Researcher: What is the target, and where does the binder sit?

Modeller: It is 3-oxoacyl-[acyl-carrier-protein] reductase from Slackia, an enzyme of fatty acid synthesis. The site spans helices and loops, mixing nonpolar and charged side chains.

Researcher: The target sequence is: MEFRMADNDLCVQGCAVVTGGARGIGKAVCESLAAAGYNVAVNHSNARSAQVAADLARDLEERFGVSARAFEADVSSFEAAVSLLEGAACALGPVRVLVNNAGITKDGLMMRMKEEDFDRVIAVNLKGTYNCSRAVIPAMVKARRGRIVNMSSVVGVFGNAGQANYAASKAGIIGLTKSLAREVASRNVTVNAIAPGFIETDMTRAMSEKAREAALSRIASKRLGQPEDVANAVAFLASDAAGYITGQVIGVDGGISL

The starting 88-residue minibinder is: GYITLKEFHEDFLEVFEKRVEKAKADGEDLDYVLQEAMHDYAMMIQVVILILLEGGEGDEDDDQDERLKYYEQAKDEAERIVEEYKRR

Predicted starting complex, target first:
């Protein structure tokens, strides 16, 4: 297929970059954006995840007919984030969607928390969101077209004992989201955060009914969320229909009370 | 029935070890598996505490002290399990 931006019958497939895209919520986000027709950059942070990310990229191409590719980058490195966004644009087309989903936890009580675990969580979750957003914003602003969706958490909204570093990072993402949204709104770029609640994992599936029922008692909808519940919200925020939604923090949490 | 902190703790660790065993066999990143599981633990144990307080079974101070104790024990044992399977 010959592609030309000026040809009326052909459209350049833009790409979506999903940080931490190889598993969990990130995987579901990659699937939903591929289903929406984006080429997908599946980011993973290290060599141990490279095969999982590559397998997902291949699966996305087979299932959805898009181009997809795995990119190794530790988003806490500014230079790695720049290379990730530039590489994705080069291989997959202009970056139209950035989902800042990469994140880690290093939980611990404040009185026993190591400074390095605080610093590492801030560097990946908060600085990583900054790094990737900063890398992509000039191109989105120039193109007058872009969607940034940042992954926060109900823990960033409510807190949780033993997670002060994680909570601070996820709360900081909320402030970053609101500030950046105001800067770029006039350029047809939206910036929103999603705050997932309690999302099912292999662990929660395997736990006893008694343990599962305990978790559900604080969730109004009486079920754990699925990665697809979060991914559906991301896909909507990435769509043209969401162009008037910016600077928002949207809970995808089934009405959880913490 | 309500689940107790001890019951929750024991269920979690049993399930976690099986999850680590499968993850090792499948070539998954065991550090990620640990991270995800401890995040789930932190969320669930807080809910268990809230249930116990609403049911009137515990003093808030005693339940928080016991929560902290179970959390640290779970973290230590989960880390030990991961290190053991890395060596296999």
């Amino acid at each position: 297929m010959e592609f030309r931006m000026a040809d009326n019958d052909l459209c350049v497939q833009g790409c979506a970059v999903v940080t931490g895209g190889a598993r969990g919520i990130g995987k579901a986000v990659c699937e939903s954006l591929a289903a929406a027709g984006y080429n997908v950059a599946v980011n993973h942070s290290n060599a141990r995840s490279a095969q999982v990310a590559a397998d997902l990229a291949r699966d996305l191409e087979e299932r959805f007919g898009v181009s997809a590719r795995a990119f190794e980058a530790d988003v806490s490195s500014f230079e790695a984030a720049v290379s990730l966004l530039e590489g994705a644009a080069c291989a997959l087309g202009p970056v139209r969607v950035l989902v800042n989903n990469a994140g880690i936890t290093k939980d611990g009580l404040m009185m026993r928390m190591k400074e390095e675990d605080f610093d590492r969580v801030i560097a990946v979750n908060l600085k990583g969101t900054y790094n990737c957003s900063r890398a992509v914003i000039p191109a989105m602003v120039k193109a007058r077209r872009g969607r940034i969706v940042n992954m926060s958490s109900v823990v960033g909204v409510f807190g949780n004992a033993g997670q002060a570093n994680y909570a601070a990072s996820k709360a900081g993402i909320i402030g970053l989201t609101k500030s950046l949204a105001r800067e770029v709104a006039s350029r047809n770029v939206t910036v929103n955060a999603i705050a997932p609640g309690f999302i099912e994992t292999d662990m929660t599936r395997a736990m006893s009914e008694k343990a599962r029922e305990a978790a559900l008692s604080r969730i109004a909808s009486k079920r754990l969320g699925q990665p697809e519940d979060v991914a559906n919200a991301v896909a909507f925020l990435a769509s043209d229909a969401a162009g008037y939604i910016t600077g928002q923090v949207i809970g995808v949490d089934g009405g959880i009370s913490l | 029935g309500y689940i107790t902190l001890k019951e929750f703790h024991e269920d979690f660790l049993e399930v976690f070890e099986k999850r680590v065993e499968k993850a090792k066999a499948d070539g998954e990143d065991l550090d990620y598996v640990l991270q995800e599981a401890m995040h789930d633990y932190a969320m669930m144990i807080q809910v268990v505490i809230l249930i116990l307080l609403e049911g009137g079974e515990g003093d808030e101070d005693d339940d928080q002290d016991e929560r902290l104790k179970y959390y640290e024990q779970a973290k230590d044992e989960a880390e030990r399990i991961v290190e053991e399977y890395k060596r296999r």

How are its variants judged?

Modeller: Every structure is predicted, and every outcome is computed from the modelled interface, not measured.

Researcher: Binder Gln35 touches target Ile104 and hydrogen-bonds to Thr105, while binder Val47 meets target Ala215 and Arg218. Does Q35Y with V47W enhance binding?

Modeller: No, it reduces predicted binding, so the start remains the current lead. Tyr35 trades target Thr105 for the Gly103 backbone, and Trp47 reaches target Ile256 and Leu258. Binder Leu50 loses target Arg218, perhaps through crowding.

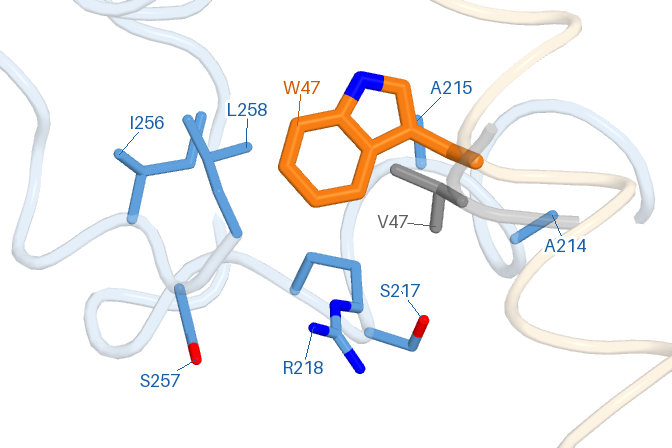
V47W beside target Ala215, Arg218, Ile256 and Leu258, with the old side chain gray, the new one orange and target residues blue. Dashes in these pictures mark polar contacts in a single prediction; the text counts only contacts that most of the models share.

Researcher: Binder Arg19 and Glu54 form salt bridges with target Asp202 and Arg218, respectively. Does R19K with E54R weaken or strengthen binding?

Modeller: It weakens predicted binding greatly, leaving no reliable pose. Arg54 may repel target Arg218, though neither swap is isolated.

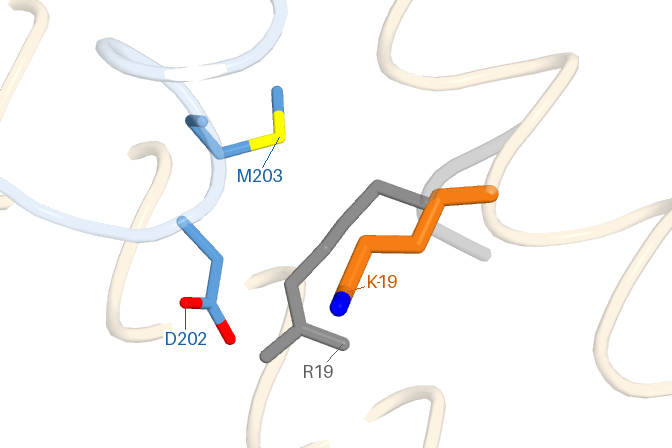
R19K beside target Asp202 and Met203.

Researcher: Binder Val15, in the first helix, rests against target Met203, Ala206 and Met207. Would V15I leave binding unaffected?

Modeller: Yes, essentially unaffected in the prediction, so Val15 stays. Isoleucine meets the same nonpolar patch, apparently adding little, while binder Phe8 and Phe12 lose target Met207.

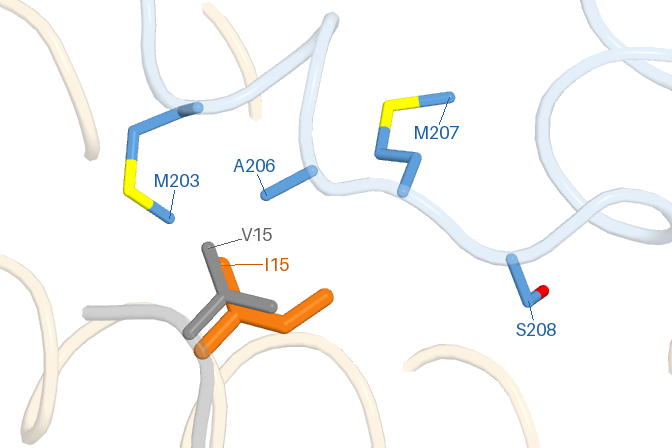
V15I beside target Met203, Ala206 and Met207.

Researcher: Binder Asp11 hydrogen-bonds to target Ser208, and binder Ala37 lies against target Met203. Is D11F with A37F a gain or a loss?

Modeller: Seemingly a large loss, with no dependable complex predicted. Phenylalanine cannot replace aspartate's hydrogen bonds, and a ring may not fit alanine's space.

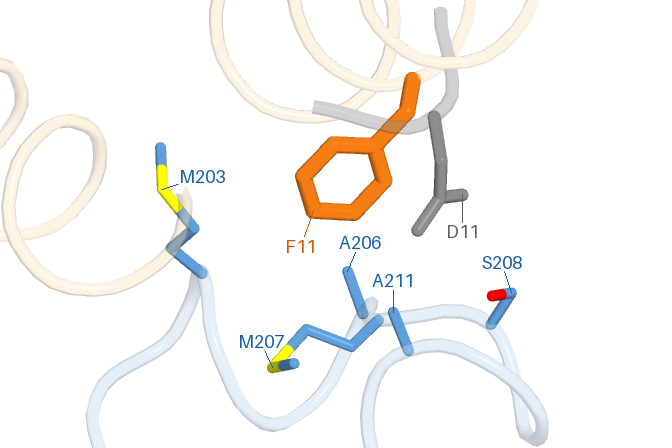
D11F near target Met207, Ser208 and Ala211.

Researcher: Binder Phe8 contacts target Met207, and binder Glu36 contacts target Thr201. How does F8V with E36R affect the thermodynamic favourability of binding?

Modeller: It is predicted to fall steeply, and the binder's placement becomes uncertain. Shrinking a hydrophobic side chain or reversing a charge could each be responsible.

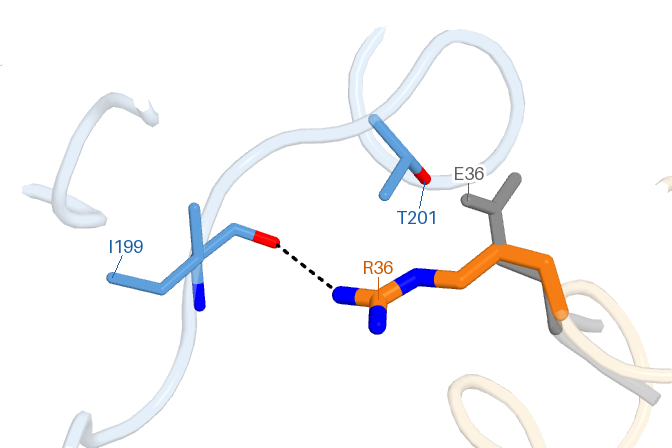
E36R beside target Ile199 and Thr201.

Researcher: Assume V15M and R67F are introduced. Binder Val15 covers target Met203, Ala206 and Met207, and binder Arg67 hydrogen-bonds to the backbone of target Ala161. Is binding predicted to drop?

Modeller: Yes, it is predicted to drop. Met15 loses target Met203, and Phe67 touches target Ala161 without the hydrogen bond. Binder Asp11 also loses its bond to the target's Ser208 backbone. Any of these could contribute.

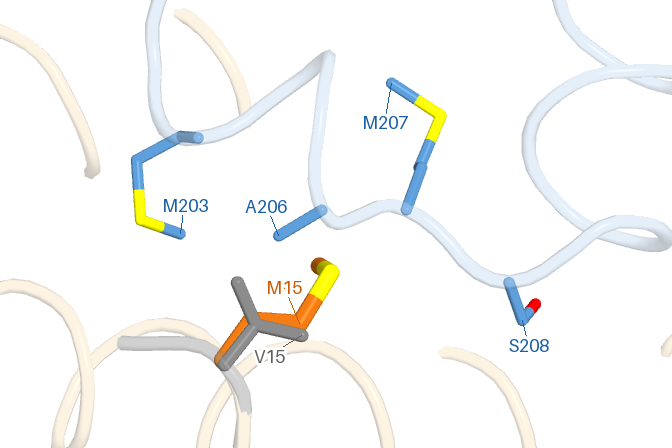
V15M near target Met203, Ala206 and Met207.

Researcher: In the second helix, binder Asp40 hydrogen-bonds to target Thr201, and binder Ile51 meets target Ala214 and Ser217. Does D40K with I51L enhance binding?

Modeller: No, predicted binding is much reduced, and no convincing pose emerges. I suspect the lysine, which is longer, oppositely charged and unable to accept that bond, but the swaps come together.

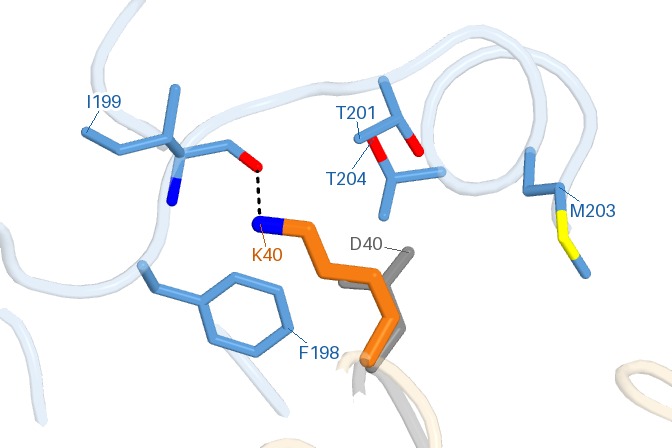
D40K among target Phe198, Thr201 and Thr204.

Researcher: Binder Asp11 bonds to both the side chain and backbone of target Ser208, and binder Glu36 lies against target Thr201. Does D11T with E36N weaken or strengthen binding?

Modeller: It weakens binding sharply in the prediction, with no trustworthy contacts to inspect. Both replacements are polar but neutral, suggesting that charge or shape matters at one or both positions.

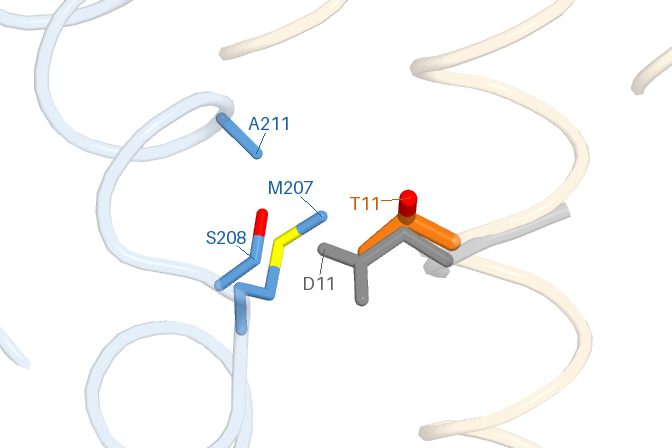
D11T beside target Met207, Ser208 and Ala211.

Researcher: Binder Ala42 touches target Gln163, and its backbone bonds to target Asn160. Is it true that A42S leaves binding unaffected?

Modeller: No, predicted binding rises, and this design becomes the current lead. Ser42 keeps those contacts and adds a hydrogen bond to target Asp107. A small hydroxyl reaching a nearby carboxylate probably explains the gain.

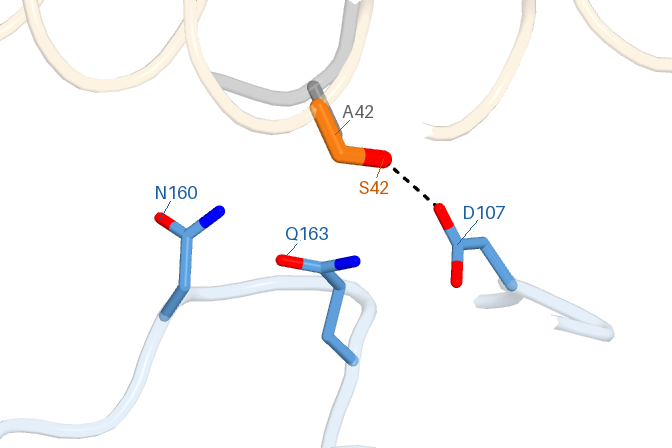
A42S among target Asp107, Asn160 and Gln163.

Researcher: Binder Phe12 rests on target Met203, and Asp29, in a binder loop, forms a salt bridge with target Arg48. Is F12M with D29Y a gain or a loss?

Modeller: A large predicted loss. Met12 touches target Met203 and Met207, while Tyr29 hydrogen-bonds to target Arg48 without pairing charges. That may be costly, as may binder Asp11 losing its bond to the target's Ser208 backbone.

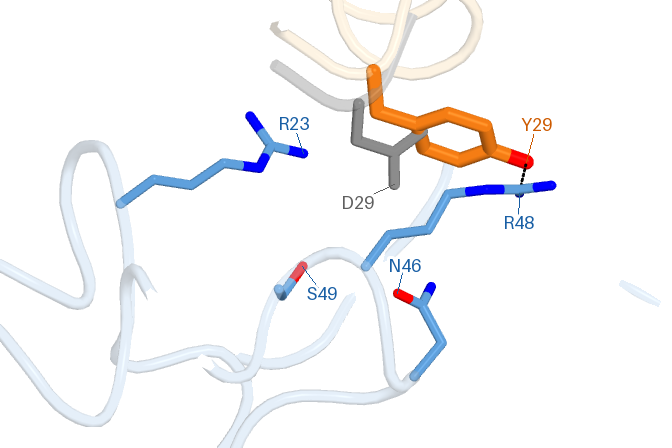
D29Y near target Arg23, Asn46 and Arg48.

Researcher: Binder Arg19 pairs with target Asp202, and binder Gln35 lies along target Ile104 and Thr105. What does R19Q with Q35K do to the favourability of binding?

Modeller: Computed favourability goes far down. Both new side chains only graze the target. Lost packing may be the cause, and Lys35 may also be repelled by nearby target Lys106.

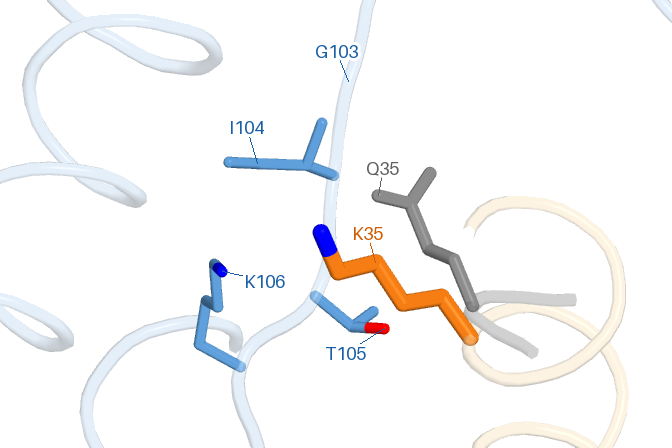
Q35K beside target Ile104, Thr105 and Lys106.

Researcher: Binder Val47 touches target Arg218, and Leu68, in the binder's third helix, touches target Leu109. With V47A and L68Y, is binding predicted to drop?

Modeller: No, it is predicted to rise, and both swaps join the current lead. Ala47 only brushes the target, Tyr68 keeps target Leu109, and binder Phe8 and Ile51 gain target Ala211 and Ser217, respectively. Less bulk at position 47 may let the helix settle, though the tyrosine could matter too.

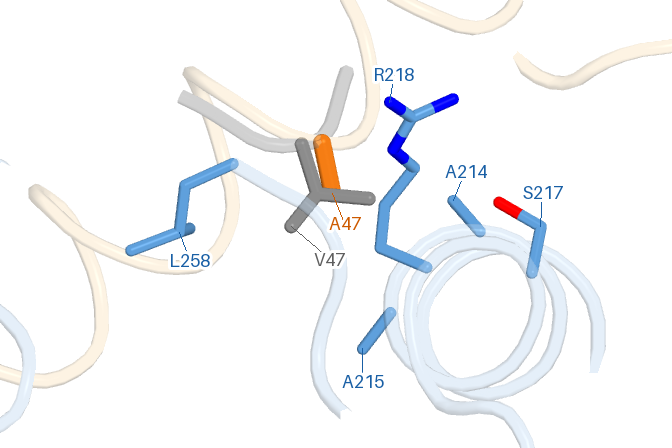
V47A near target Ala214, Ala215 and Arg218.

Researcher: Binder Ile51 meets target Ala214 and Ser217, while binder Asp63 has no consistent target contact. Does I51Q with D63L enhance binding?

Modeller: Yes, it enhances predicted binding, and both carry forward. Gln51 keeps only target Ala214, and Leu63 still has no stable partner. Binder Val48 gains target Ala214 and binder Leu50 gains target Leu258, but binder Glu7 loses its salt bridge to target Lys210. These contacts do not clearly explain the gain.

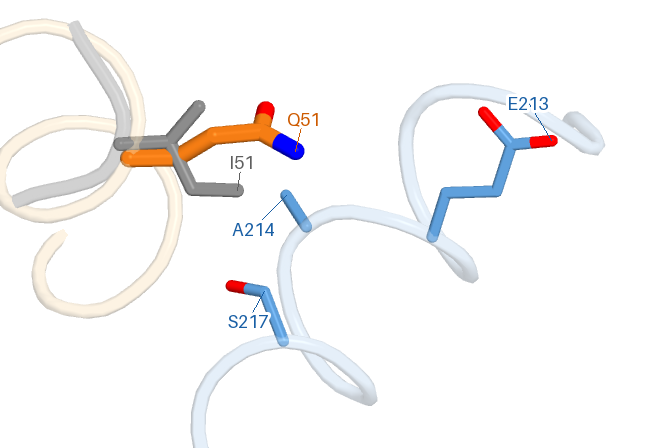
I51Q beside target Glu213, Ala214 and Ser217.

Researcher: Binder Gln35 and Gln51 now touch target Ile104 and Ala214, respectively. Does Q35E with Q51E weaken or strengthen binding?

Modeller: Neither; predicted binding is steady, and the current lead stands. Glu35 forms a salt bridge with target Lys106, and Glu51 keeps target Ala214. The cost of stripping water from the new charges may offset that bridge.

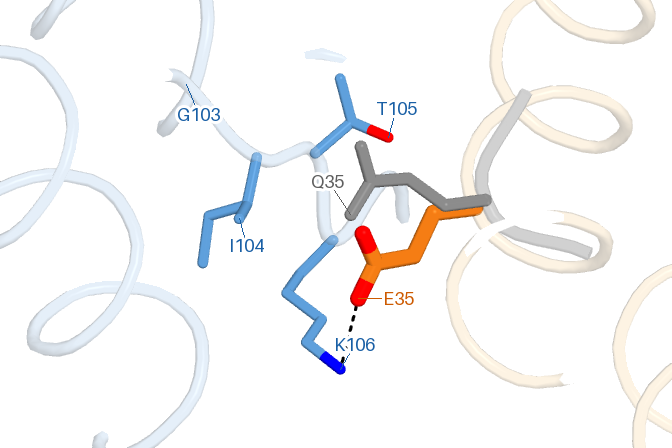
Q35E near target Ile104, Thr105 and Lys106.

Researcher: The backbone of binder Gly1 bonds to target Lys210, and binder Arg19 pairs with target Asp202 while touching Met203. Would G1E with R19M leave binding unaffected?

Modeller: Yes, essentially unaffected as modelled, so neither is kept. Glu1 hardly reaches target Lys210, while Met19 still lies against target Asp202 and Met203. Packing at position 19 may therefore matter more than the salt bridge.

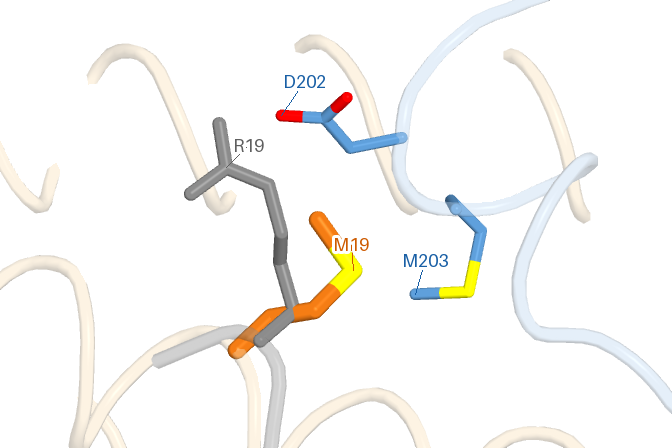
R19M beside target Asp202 and Met203.

Researcher: Binder Ile49 makes no lasting target contact, and binder Tyr71 touches target Asp107 and bonds to its backbone. Is I49Y with Y71F a gain or a loss?

Modeller: Seemingly a gain in predicted binding, and both enter the current lead. Phe71 gives up the hydrogen bond but nestles against target Asp107, Gly108, Leu109 and Gly162. Without its hydroxyl, the ring may fit these loops better. Tyr49 has no regular target partner, though an indirect effect is possible.

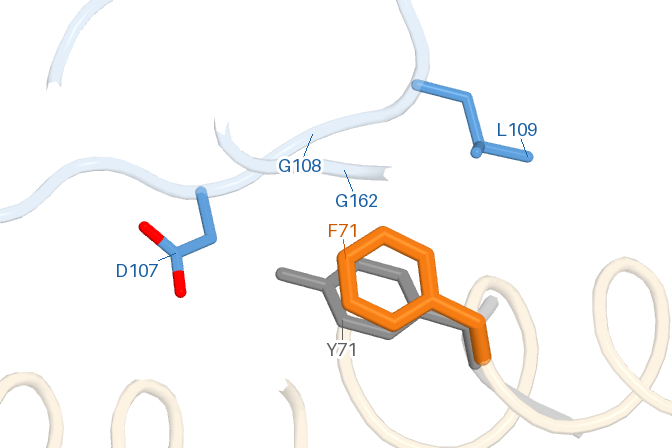
Y71F among target Asp107, Gly108, Leu109 and Gly162.

Researcher: Which design ranks best overall?

Modeller: The one carrying A42S, V47A, I49Y, I51Q, D63L, L68Y and Y71F. It is predicted to bind far better than the start, with a confidently modelled interface. Its sequence is: GYITLKEFHEDFLEVFEKRVEKAKADGEDLDYVLQEAMHDYSMMIQAVYLQLLEGGEGDEDDLQDERYKYFEQAKDEAERIVEEYKRR

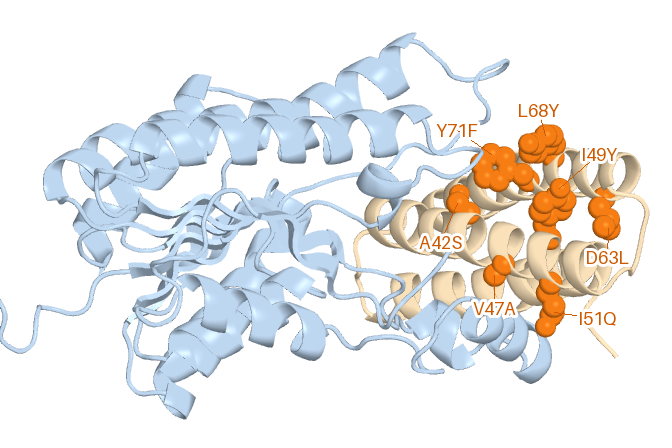
The final complex, with the target pale blue, the binder pale orange and side chains that differ from the start as orange spheres.

Researcher: What does this target want from a binder?

Modeller: The predictions favor nonpolar cover for target Phe198, Met203 and Met207, supplied by binder Phe8, Phe12, Val15, Phe16, Ala37, Met43 and Met44. Around that core, they favor keeping the binder's acids: Asp11 for target Ser208, Asp29 for Arg48, Glu36 and Asp40 for Thr201, and Glu54 for Arg218.

They also favor serine at binder position 42, a small residue at 47, a long side chain that packs well at 19, and aromatic rings at 68 and 71 against target Leu109. They disfavor bulky rings at binder positions 11, 35, 37 and 47, and positive charge at 35, 36, 40 and 54. Among the gains, only the serine's is isolated; the other preferences rest on paired swaps or modelled contacts.